Tuning an antibody Fv against a DUF4258 domain protein

The target is a DUF4258 domain-containing protein from Betaproteobacteria. Its binding site is rich in arginine and spans helices, strands and connecting loops.

Target sequence: MSSYKSLSDFEVLQDVRALVRRNRIRFTVHAEERMAERGFDRSQVRDCLSSGFFVERPSLPNRNGVVEYKFNMQAVIDGDTMQVVASLRPDENVVVITVIDSN

The binder is an antibody Fv with a heavy chain (HC) and a light chain (LC).

Starting binder: VH: QVQLQQSGPGLVKPSQTLSLTCGISGDSVSNSEGAWNWLRQSPSRGLEWLGRTLRESKWYNDYAVSMKSRITINPDTSRNQFSLQLNSVTPEDTAVYYCARDGQQSSGSSGDYFAVWGRGTLVTVSS VL: QSVLTQPPSASGTPGQRVTISCSGSSSNIMGSEVNWYQQVPGKPPKLLIYYNSGRPSGVSDRFSGSKSGTSASLAISGLQSEDEADYYCEADDDSDFSQVFGGGTKLTVL

Backbone model:
Amino acid sequence: MSSYKSLSDFEVLQDVRALVRRNRIRFTVHAEERMAERGFDRSQVRDCLSSGFFVERPSLPNRNGVVEYKFNMQAVIDGDTMQVVASLRPDENVVVITVIDSN
Amino acid sequence: QVQLQQSGPGLVKPSQTLSLTCGISGDSVSNSEGAWNWLRQSPSRGLEWLGRTLRESKWYNDYAVSMKSRITINPDTSRNQFSLQLNSVTPEDTAVYYCARDGQQSSGSSGDYFAVWGRGTLVTVSS
Amino acid sequence: QSVLTQPPSASGTPGQRVTISCSGSSSNIMGSEVNWYQQVPGKPPKLLIYYNSGRPSGVSDRFSGSKSGTSASLAISGLQSEDEADYYCEADDDSDFSQVFGGGTKLTVL
């Protein structure tokens, strides 16, 4: 048996929402730049992560690497469709990689 | 209305463990809409957040990085309370200790706030 | 040093307007909500302003809060003697996933 079993999409979603509630979110410089360009702030990104849905199935972890899921989550926030590209390290943190305006 | 009742000794010797308890009335420690915090206040360092415990899909603990190696916060659902244990105390741990409930952010909101506070417990660390 | 910077003191006369500043950084105030607490000597802090500008039930509309960039401000209009207290700002900090406070401002009402 490998030392790690992959999480289901629901388990990934649960962990993302728990980390967002615990405010364990970090933003890359790239994400901050895209947010400024598209007029989204961190609060709106948090809203998307809390209430959105996956538009791509979370990627499975590498057997030999750090356990890390990449995912895209989408929601309508303040009348705009927003897509957040992020990574999850289970029970550690979420890192927002970029934001896409899907309008 | 939620109320918090603190208890625990006010004097602790250096190198021992500081232990405090916070009882909850008007809410449940397992209520996923709240988080249960310990803070402290001293003249030299002011207000400091120490950590919290909260129920979501399971119990989670968040601790201040500076405290992580020495702190434990535990819920007790049967007594509807939560505790603080701070190991290996020194005189620099002398402070008034507070328990507090933060409000849950609504879905999509950021930030937390400490709406309900215990009365505080002065803990002196001295020989 | 506190993570958030506040002036150590402020003063005013009854009826005046006083502001108390809170200076932070991109890891805290900029991306987070700012809360304010009032502390009367011998008592625990009391929530005064939440989420930058919200007022809890029982807090006078003489108190208002605002945030811009990496800074926040608490304003007290119509200053009264009972406003003499210590005031603290507070925010989340995503550099270490902590909650951080200002050093406090002692308000004196002359």

Numbering runs sequentially along each chain, not by an antibody scheme. Binder residues carry HC or LC, and unprefixed residues belong to the target. All structures and binding changes here are computed predictions, not observations. Each step modifies the running best, initially the starting binder.

Step 1. HC Y60W/LC S95A alters CDR-H2 and CDR-L3. HC Tyr60 rests against the target's Ala18 and Arg22, and the backbone of LC Ser95 hydrogen-bonds to Arg26. The predicted effect on affinity is strongly detrimental. The variant has no reliable placement on the target. Alanine could keep a backbone bond, so the bulky tryptophan is the likelier cause, though neither change is isolated.

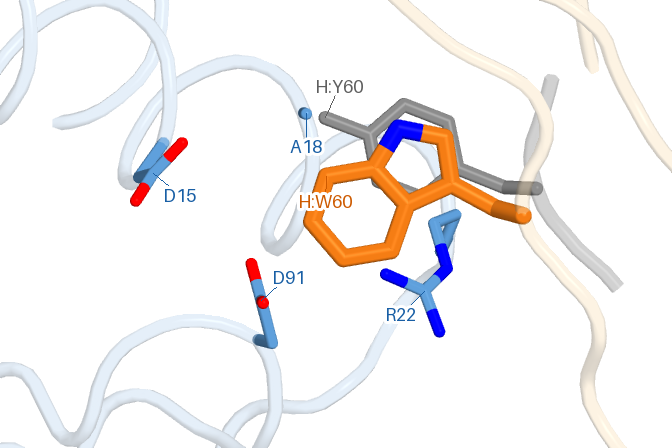
HC Y60W near Asp15, Ala18, Arg22 and Asp91, with the old side chain gray, the new one orange and target residues blue. Each close-up shows one of several predicted models, with close polar atoms joined by dashes; only those that persist from model to model count as bonds in the text.

Step 2. HC L54R/LC F97L replaces HC Leu54, which lies against Arg21 and Arg22, and LC Phe97, which covers Arg24, Ile25, Arg26 and Asn93. Against the target, this variant is predicted to perform far worse than the running best. Its binding position is uncertain. A positive charge beside arginines and the loss of an aromatic ring could each contribute.

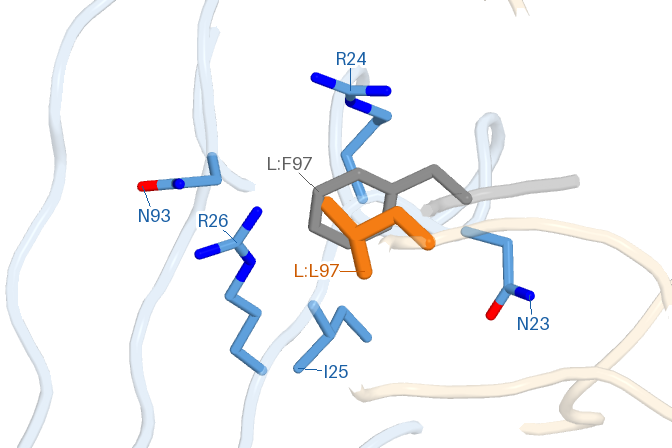
LC F97L with target residues Asn23 to Arg26 and Asn93.

Step 3. LC F97A on its own cuts the ring covering Arg24 to Arg26 and Asn93 down to a methyl group. The modelled effect on binding is detrimental. No dependable complex emerges. Alanine probably cannot span this patch, where a flat ring can lie along the long arginine side chains.

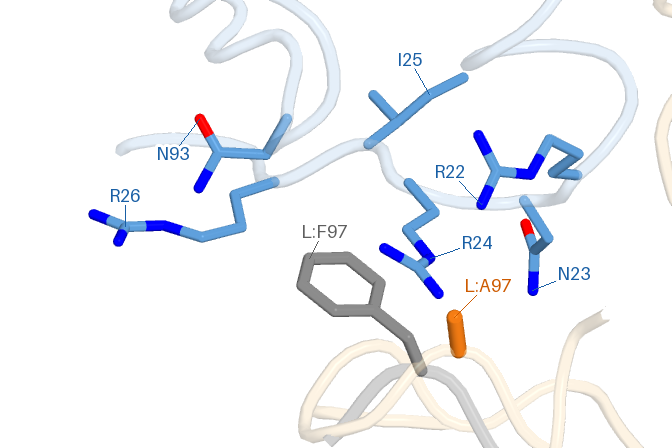
LC F97A beside the target's Arg22 to Arg26 and Asn93.

Step 4. HC E56G/Y60F removes the salt bridge from HC Glu56 to Arg21 and the hydroxyl from HC Tyr60, which contacts Ala18 and Arg22. Predicted affinity is similar to that of the running best, which stays. The binder shifts: HC Phe60 now meets Asp15, Leu19 and Glu92, while HC Gly56 only grazes Gln14 and Asp15. HC Ser57 gains contact with Glu11 and hydrogen bonds to Asp15. These may offset lost contacts from HC Arg52 to Arg22, HC Leu54 to Arg21 and LC Ser95 to Arg26.

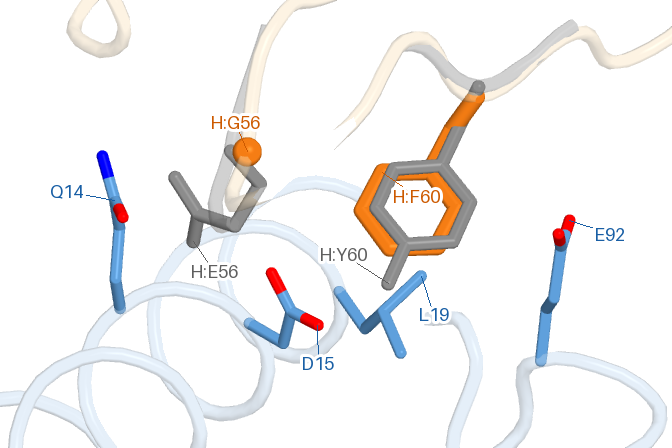
HC E56G/Y60F near Gln14, Asp15, Leu19 and Glu92, with the earlier binder overlaid.

Step 5. HC R52D/G108Y/S109H spans CDR-H2 and CDR-H3. HC Arg52 hydrogen-bonds to the Arg22 backbone, HC Gly108 brushes Ser43 and Asp47, and the HC Ser109 backbone bonds to Asp47. This binder is expected to stick to the target far worse than the running best. It cannot be placed with confidence. Aspartate cannot donate arginine's hydrogen bond, and tyrosine may crowd the loop, but the causes cannot be separated.

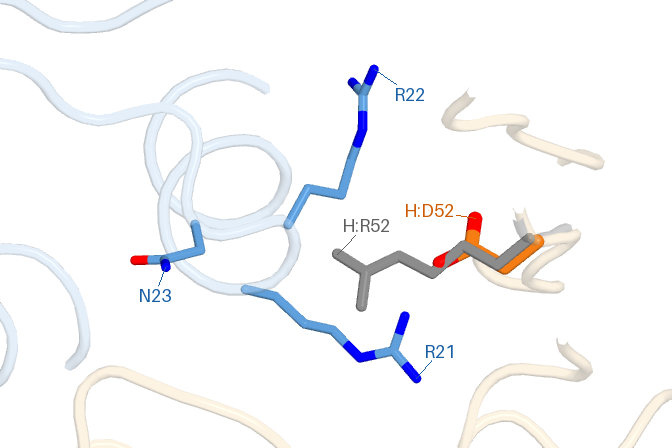
HC R52D overlaid on the earlier complex near Arg21, Arg22 and Asn23.

Step 6. HC G34T/LC D94V/F97W changes a CDR-H1 glycine whose backbone bonds to Arg21, an aspartate salt-bridged to Arg42, and the ring over Arg24 to Arg26 and Asn93. No effect on affinity is expected, and the running best stands. HC Thr34 keeps the backbone bond and LC Trp97 covers the same patch, suggesting that a larger ring fits. LC Val94 loses the bridge, and the bond from LC Ser95 to Arg26 disappears. New contacts may compensate: HC Arg55 with Arg21, HC Asp112 with Asn23, and LC Tyr51 with Ser43.

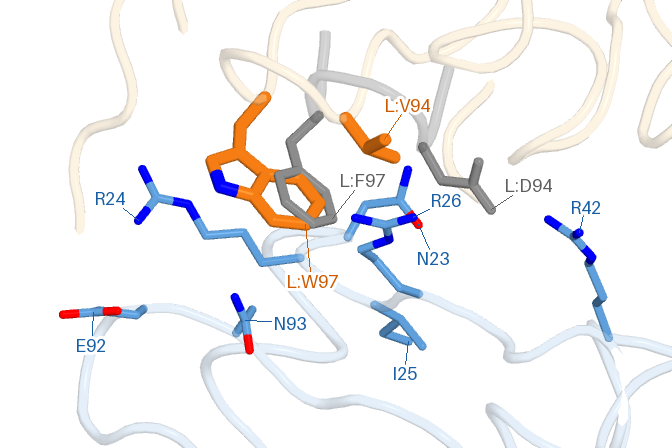
LC D94V/F97W among Asn23 to Arg26, Arg42, Glu92 and Asn93.

Step 7. LC F97Q puts a flexible polar side chain in place of the ring on Arg24 to Arg26 and Asn93. The variant is predicted to perform worse than the running best. Its placement is unresolved. Together with the alanine and tryptophan results, this suggests that the patch needs a broad aromatic face.

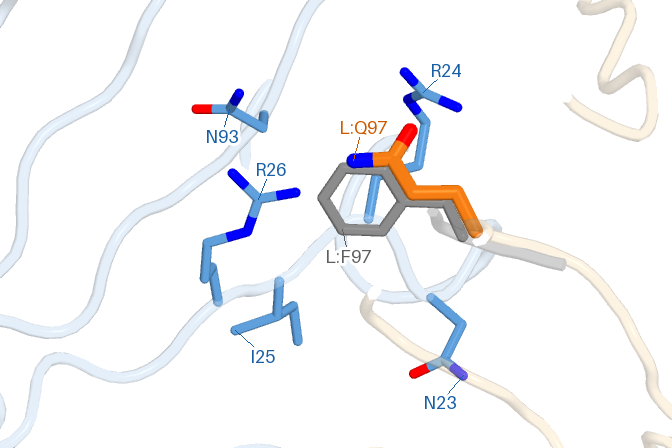
LC F97Q overlaid on the earlier complex beside Asn23 to Arg26 and Asn93.

Step 8. LC S95K lengthens and charges a residue whose backbone hydrogen-bonds to Arg26. The computed effect on binding is neutral, so the change is set aside. LC Lys95 makes the same bond. The side chain probably matters little because the main chain supplies the contact.

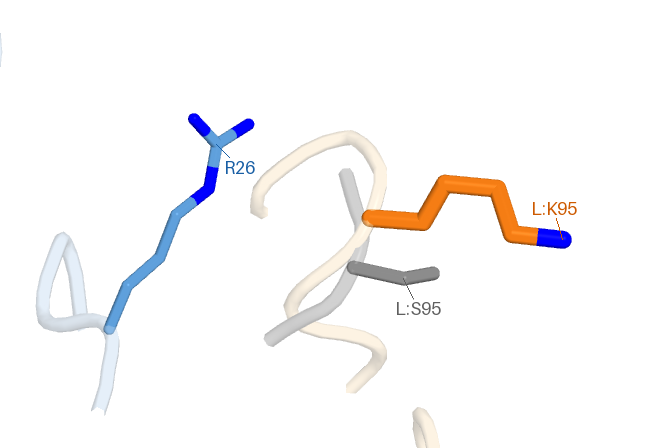
LC S95K next to the target's Arg26.

Step 9. HC Y60Q, made alone, swaps the ring against Ala18 and Arg22 for an amide. Predicted affinity is far lower than that of the running best. No trustworthy binding position is found. Since the phenylalanine variant holds up and the tryptophan variant does not, this position seems to suit a six-membered aromatic ring.

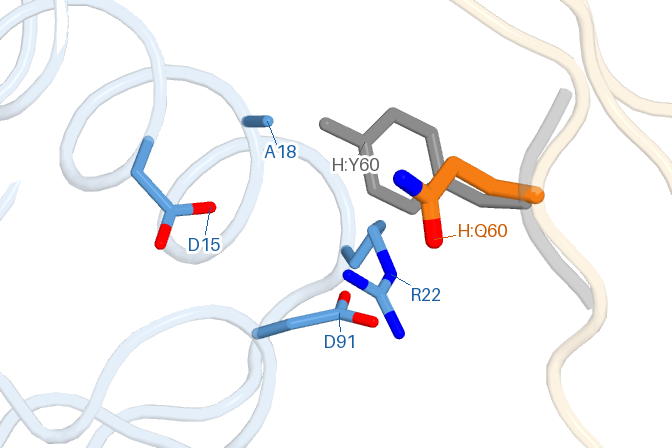
HC Y60Q overlaid on the earlier complex near Asp15, Ala18, Arg22 and Asp91.

Step 10. HC G108E/S110D adds negative charge to CDR-H3, where HC Gly108 skims Ser43 and Asp47 and HC Ser110 leans on Arg46. This binder is expected to stick about as well as the running best and is not kept. HC Glu108 finds no lasting partner, and HC Asp110 sits near the like-charged Asp47. Neither acid forms a salt bridge, which may explain the lack of gain.

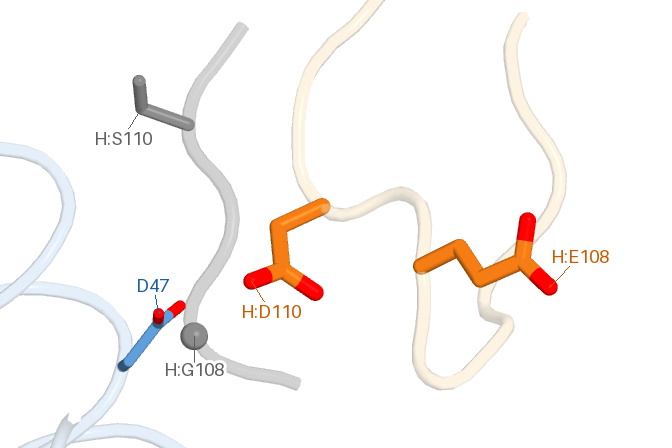
HC G108E/S110D near Asp47, with the earlier binder overlaid.

Step 11. HC G34V/S109H replaces residues that hydrogen-bond through their backbones, HC Gly34 to Arg21 and HC Ser109 to Asp47. The predicted effect on affinity is beneficial, and this becomes the running best. HC Val34 only brushes Arg21, while the HC His109 backbone bonds to Arg46. HC Ser107 gains a hydrogen bond to Asp47, and the HC Ser110 backbone gains one to Asn23. CDR-H3 seems better seated, though neither change can be credited alone.

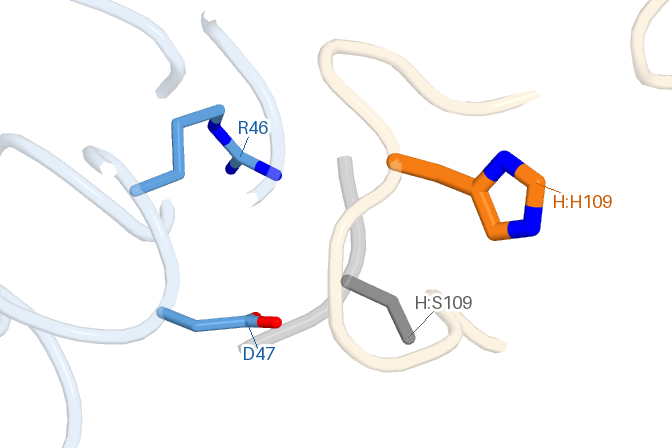
HC S109H beside the target's Arg46 and Asp47.

Step 12. HC Q105W places a large ring in CDR-H3, where glutamine makes only glancing contact with Val20, Arg21 and Arg46. The variant is predicted to outperform the running best and replaces it. HC Trp105 packs against Val20 and Arg21 and hydrogen-bonds to the Arg21 backbone. Filling this loosely used space apparently outweighs several costs. HC Ser32 loses its bond to Arg21, HC Gly108 its bond to Asp47, and HC Glu56 its salt bridge, while HC Arg52 comes near the like-charged Arg21.

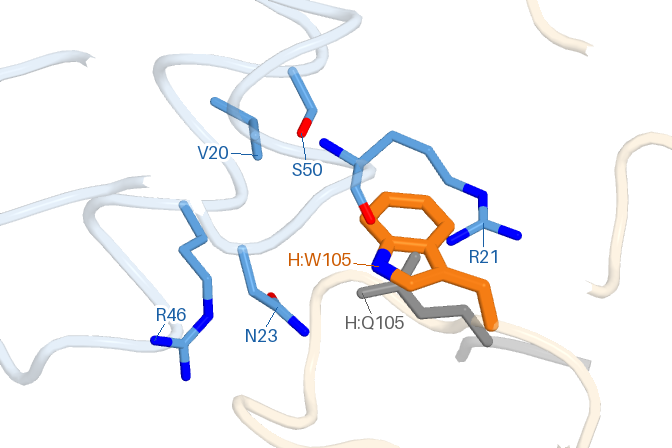
HC Q105W among Val20, Arg21, Asn23, Arg46 and Ser50.

Step 13. HC W105Y/LC D92W exchanges the tryptophan on Val20 and Arg21, along with a CDR-L3 aspartate that hydrogen-bonds to Asn23. The modelled effect on binding is favorable, and both changes are carried forward. HC Tyr105 still lies against Arg21, and LC Trp92 packs on Asn23 and bonds to its backbone. HC Ser32 and HC Glu56 regain contact with Arg21, and the close approach of HC Arg52 to it is relieved. The gain may come from the added ring, the eased repulsion or both.

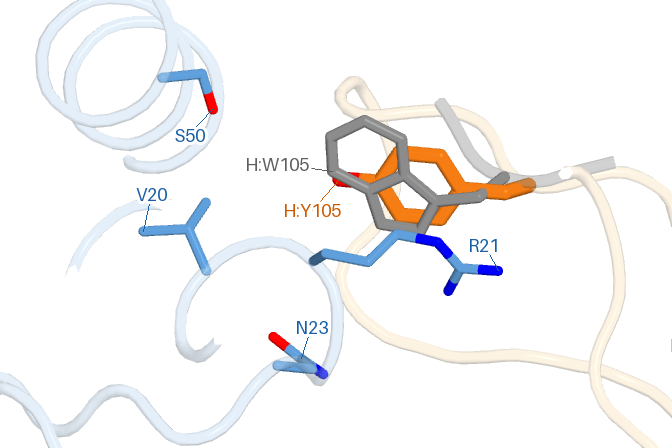
HC W105Y with Val20, Arg21, Asn23 and Ser50.

Step 14. HC A35E/S107R introduces charges in CDR-H1 and CDR-H3. HC Ala35 has no consistent target contact, while HC Ser107 hydrogen-bonds to Asp47 and, through its backbone, to Arg46. Predicted affinity is lower than that of the running best. Yet HC Glu35 forms a salt bridge with Arg21, and HC Arg107 bridges to Asp47 and touches Ser50. HC Leu54 also replaces HC Glu56 against Arg21. These contacts do not readily explain the decline; perhaps the ion pairs fail to repay the loss of surrounding water and of the serine's bonds.

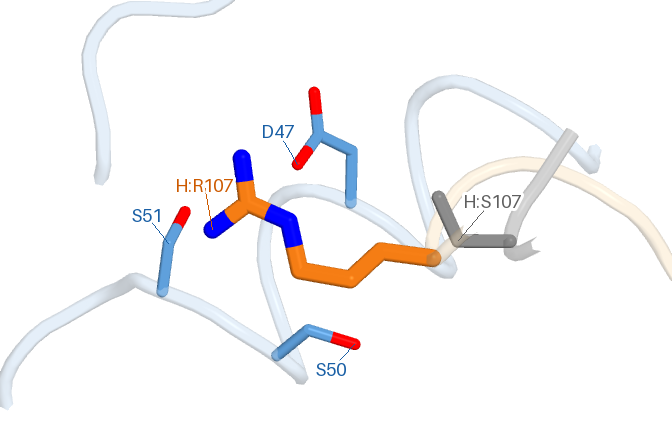
HC S107R near Asp47, Ser50 and Ser51.

Step 15. HC Y60W/S107E/G108D alters the ring on Ala18 and Arg22, the serine bonded to Arg46 and Asp47, and a glycine that skims Ser43. This binder is expected to stick far worse than the running best. No reliable complex is obtained. The tryptophan echoes step 1, but acids near Asp47 could also be responsible.

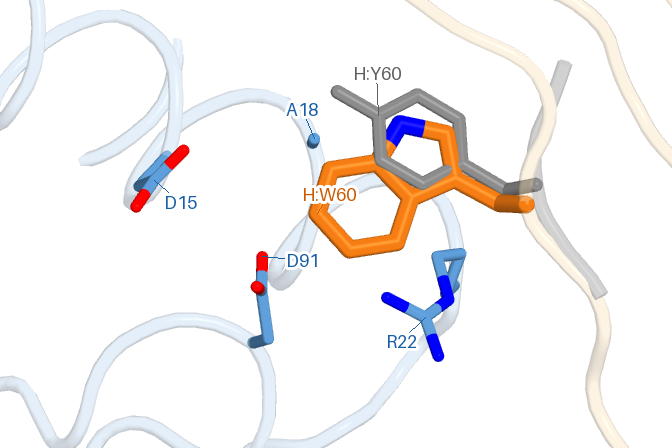
HC Y60W with the target's Asp15, Ala18, Arg22 and Asp91.

Step 16. HC S32N/S57F/LC S95K replaces three serines. HC Ser32 and LC Ser95 bond through their backbones to Arg21 and Arg26 respectively, and HC Ser57 hardly reaches Gln14. The predicted effect on affinity is beneficial, and all three changes are kept. HC Phe57 packs against Gln14 and Arg17, and framework residue HC Asp62 gains packing on Arg22. HC Asn32 only grazes Arg21, while LC Lys95 keeps its backbone bond. The new ring is the likeliest contributor, although it is not tested alone.

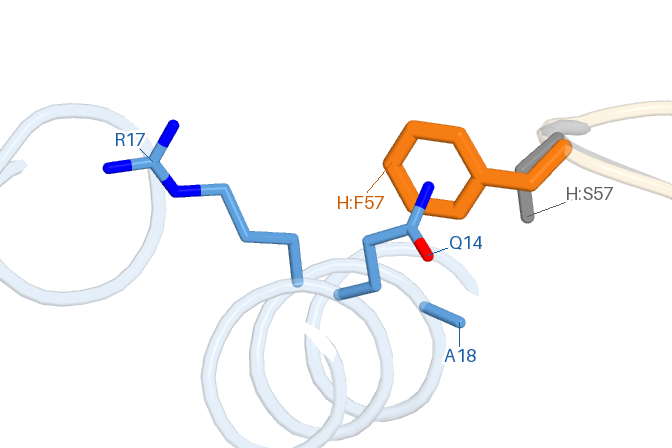
HC S57F beside Gln14, Arg17 and Ala18.

The overall best is the step 16 design, carrying HC S32N/G34V/S57F/Q105Y/S109H and LC D92W/S95K. It is predicted to bind far better than the start, with a confidently modelled interface.

Final binder: VH: QVQLQQSGPGLVKPSQTLSLTCGISGDSVSNNEVAWNWLRQSPSRGLEWLGRTLREFKWYNDYAVSMKSRITINPDTSRNQFSLQLNSVTPEDTAVYYCARDGQYSSGHSGDYFAVWGRGTLVTVSS VL: QSVLTQPPSASGTPGQRVTISCSGSSSNIMGSEVNWYQQVPGKPPKLLIYYNSGRPSGVSDRFSGSKSGTSASLAISGLQSEDEADYYCEAWDDKDFSQVFGGGTKLTVL

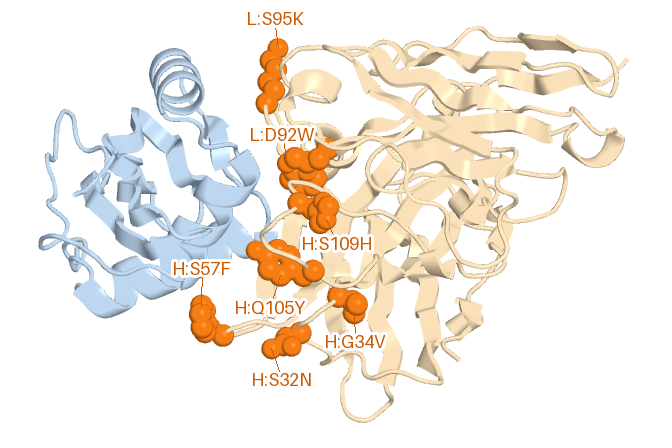
The final complex, with the target pale blue, the binder pale orange and side chains that differ from the start shown as orange spheres.

The predictions favor aromatic rings laid along this target's arginines. Single changes give the clearest support at HC 60 against Ala18 and Arg22, LC 97 over Arg24 to Arg26 and Asn93, and HC 105 against Arg21. Tyrosine suits HC 60, phenylalanine or tryptophan LC 97, and tryptophan or tyrosine HC 105. Combined changes also support HC Phe57 on Gln14 and Arg17, and LC Trp92 on Asn23.

Polar contacts complete the modelled interface. HC Ser107 bonds to Asp47, HC Arg52 bonds to the Arg22 backbone, and the main chain of HC 107 to 110 engages Asn23, Ser43 and Arg46. HC Asp62 pairs with Arg22 and Arg24, and LC Asp94 with Arg42. HC 34 and LC 95 bond through their backbones and appear to tolerate varied side chains.

The predictions argue against removing the rings at HC 60 or LC 97, and more tentatively against tryptophan at HC 60 or charge at HC 107. Although the site is strongly positive, no variant that adds an acid improves predicted binding.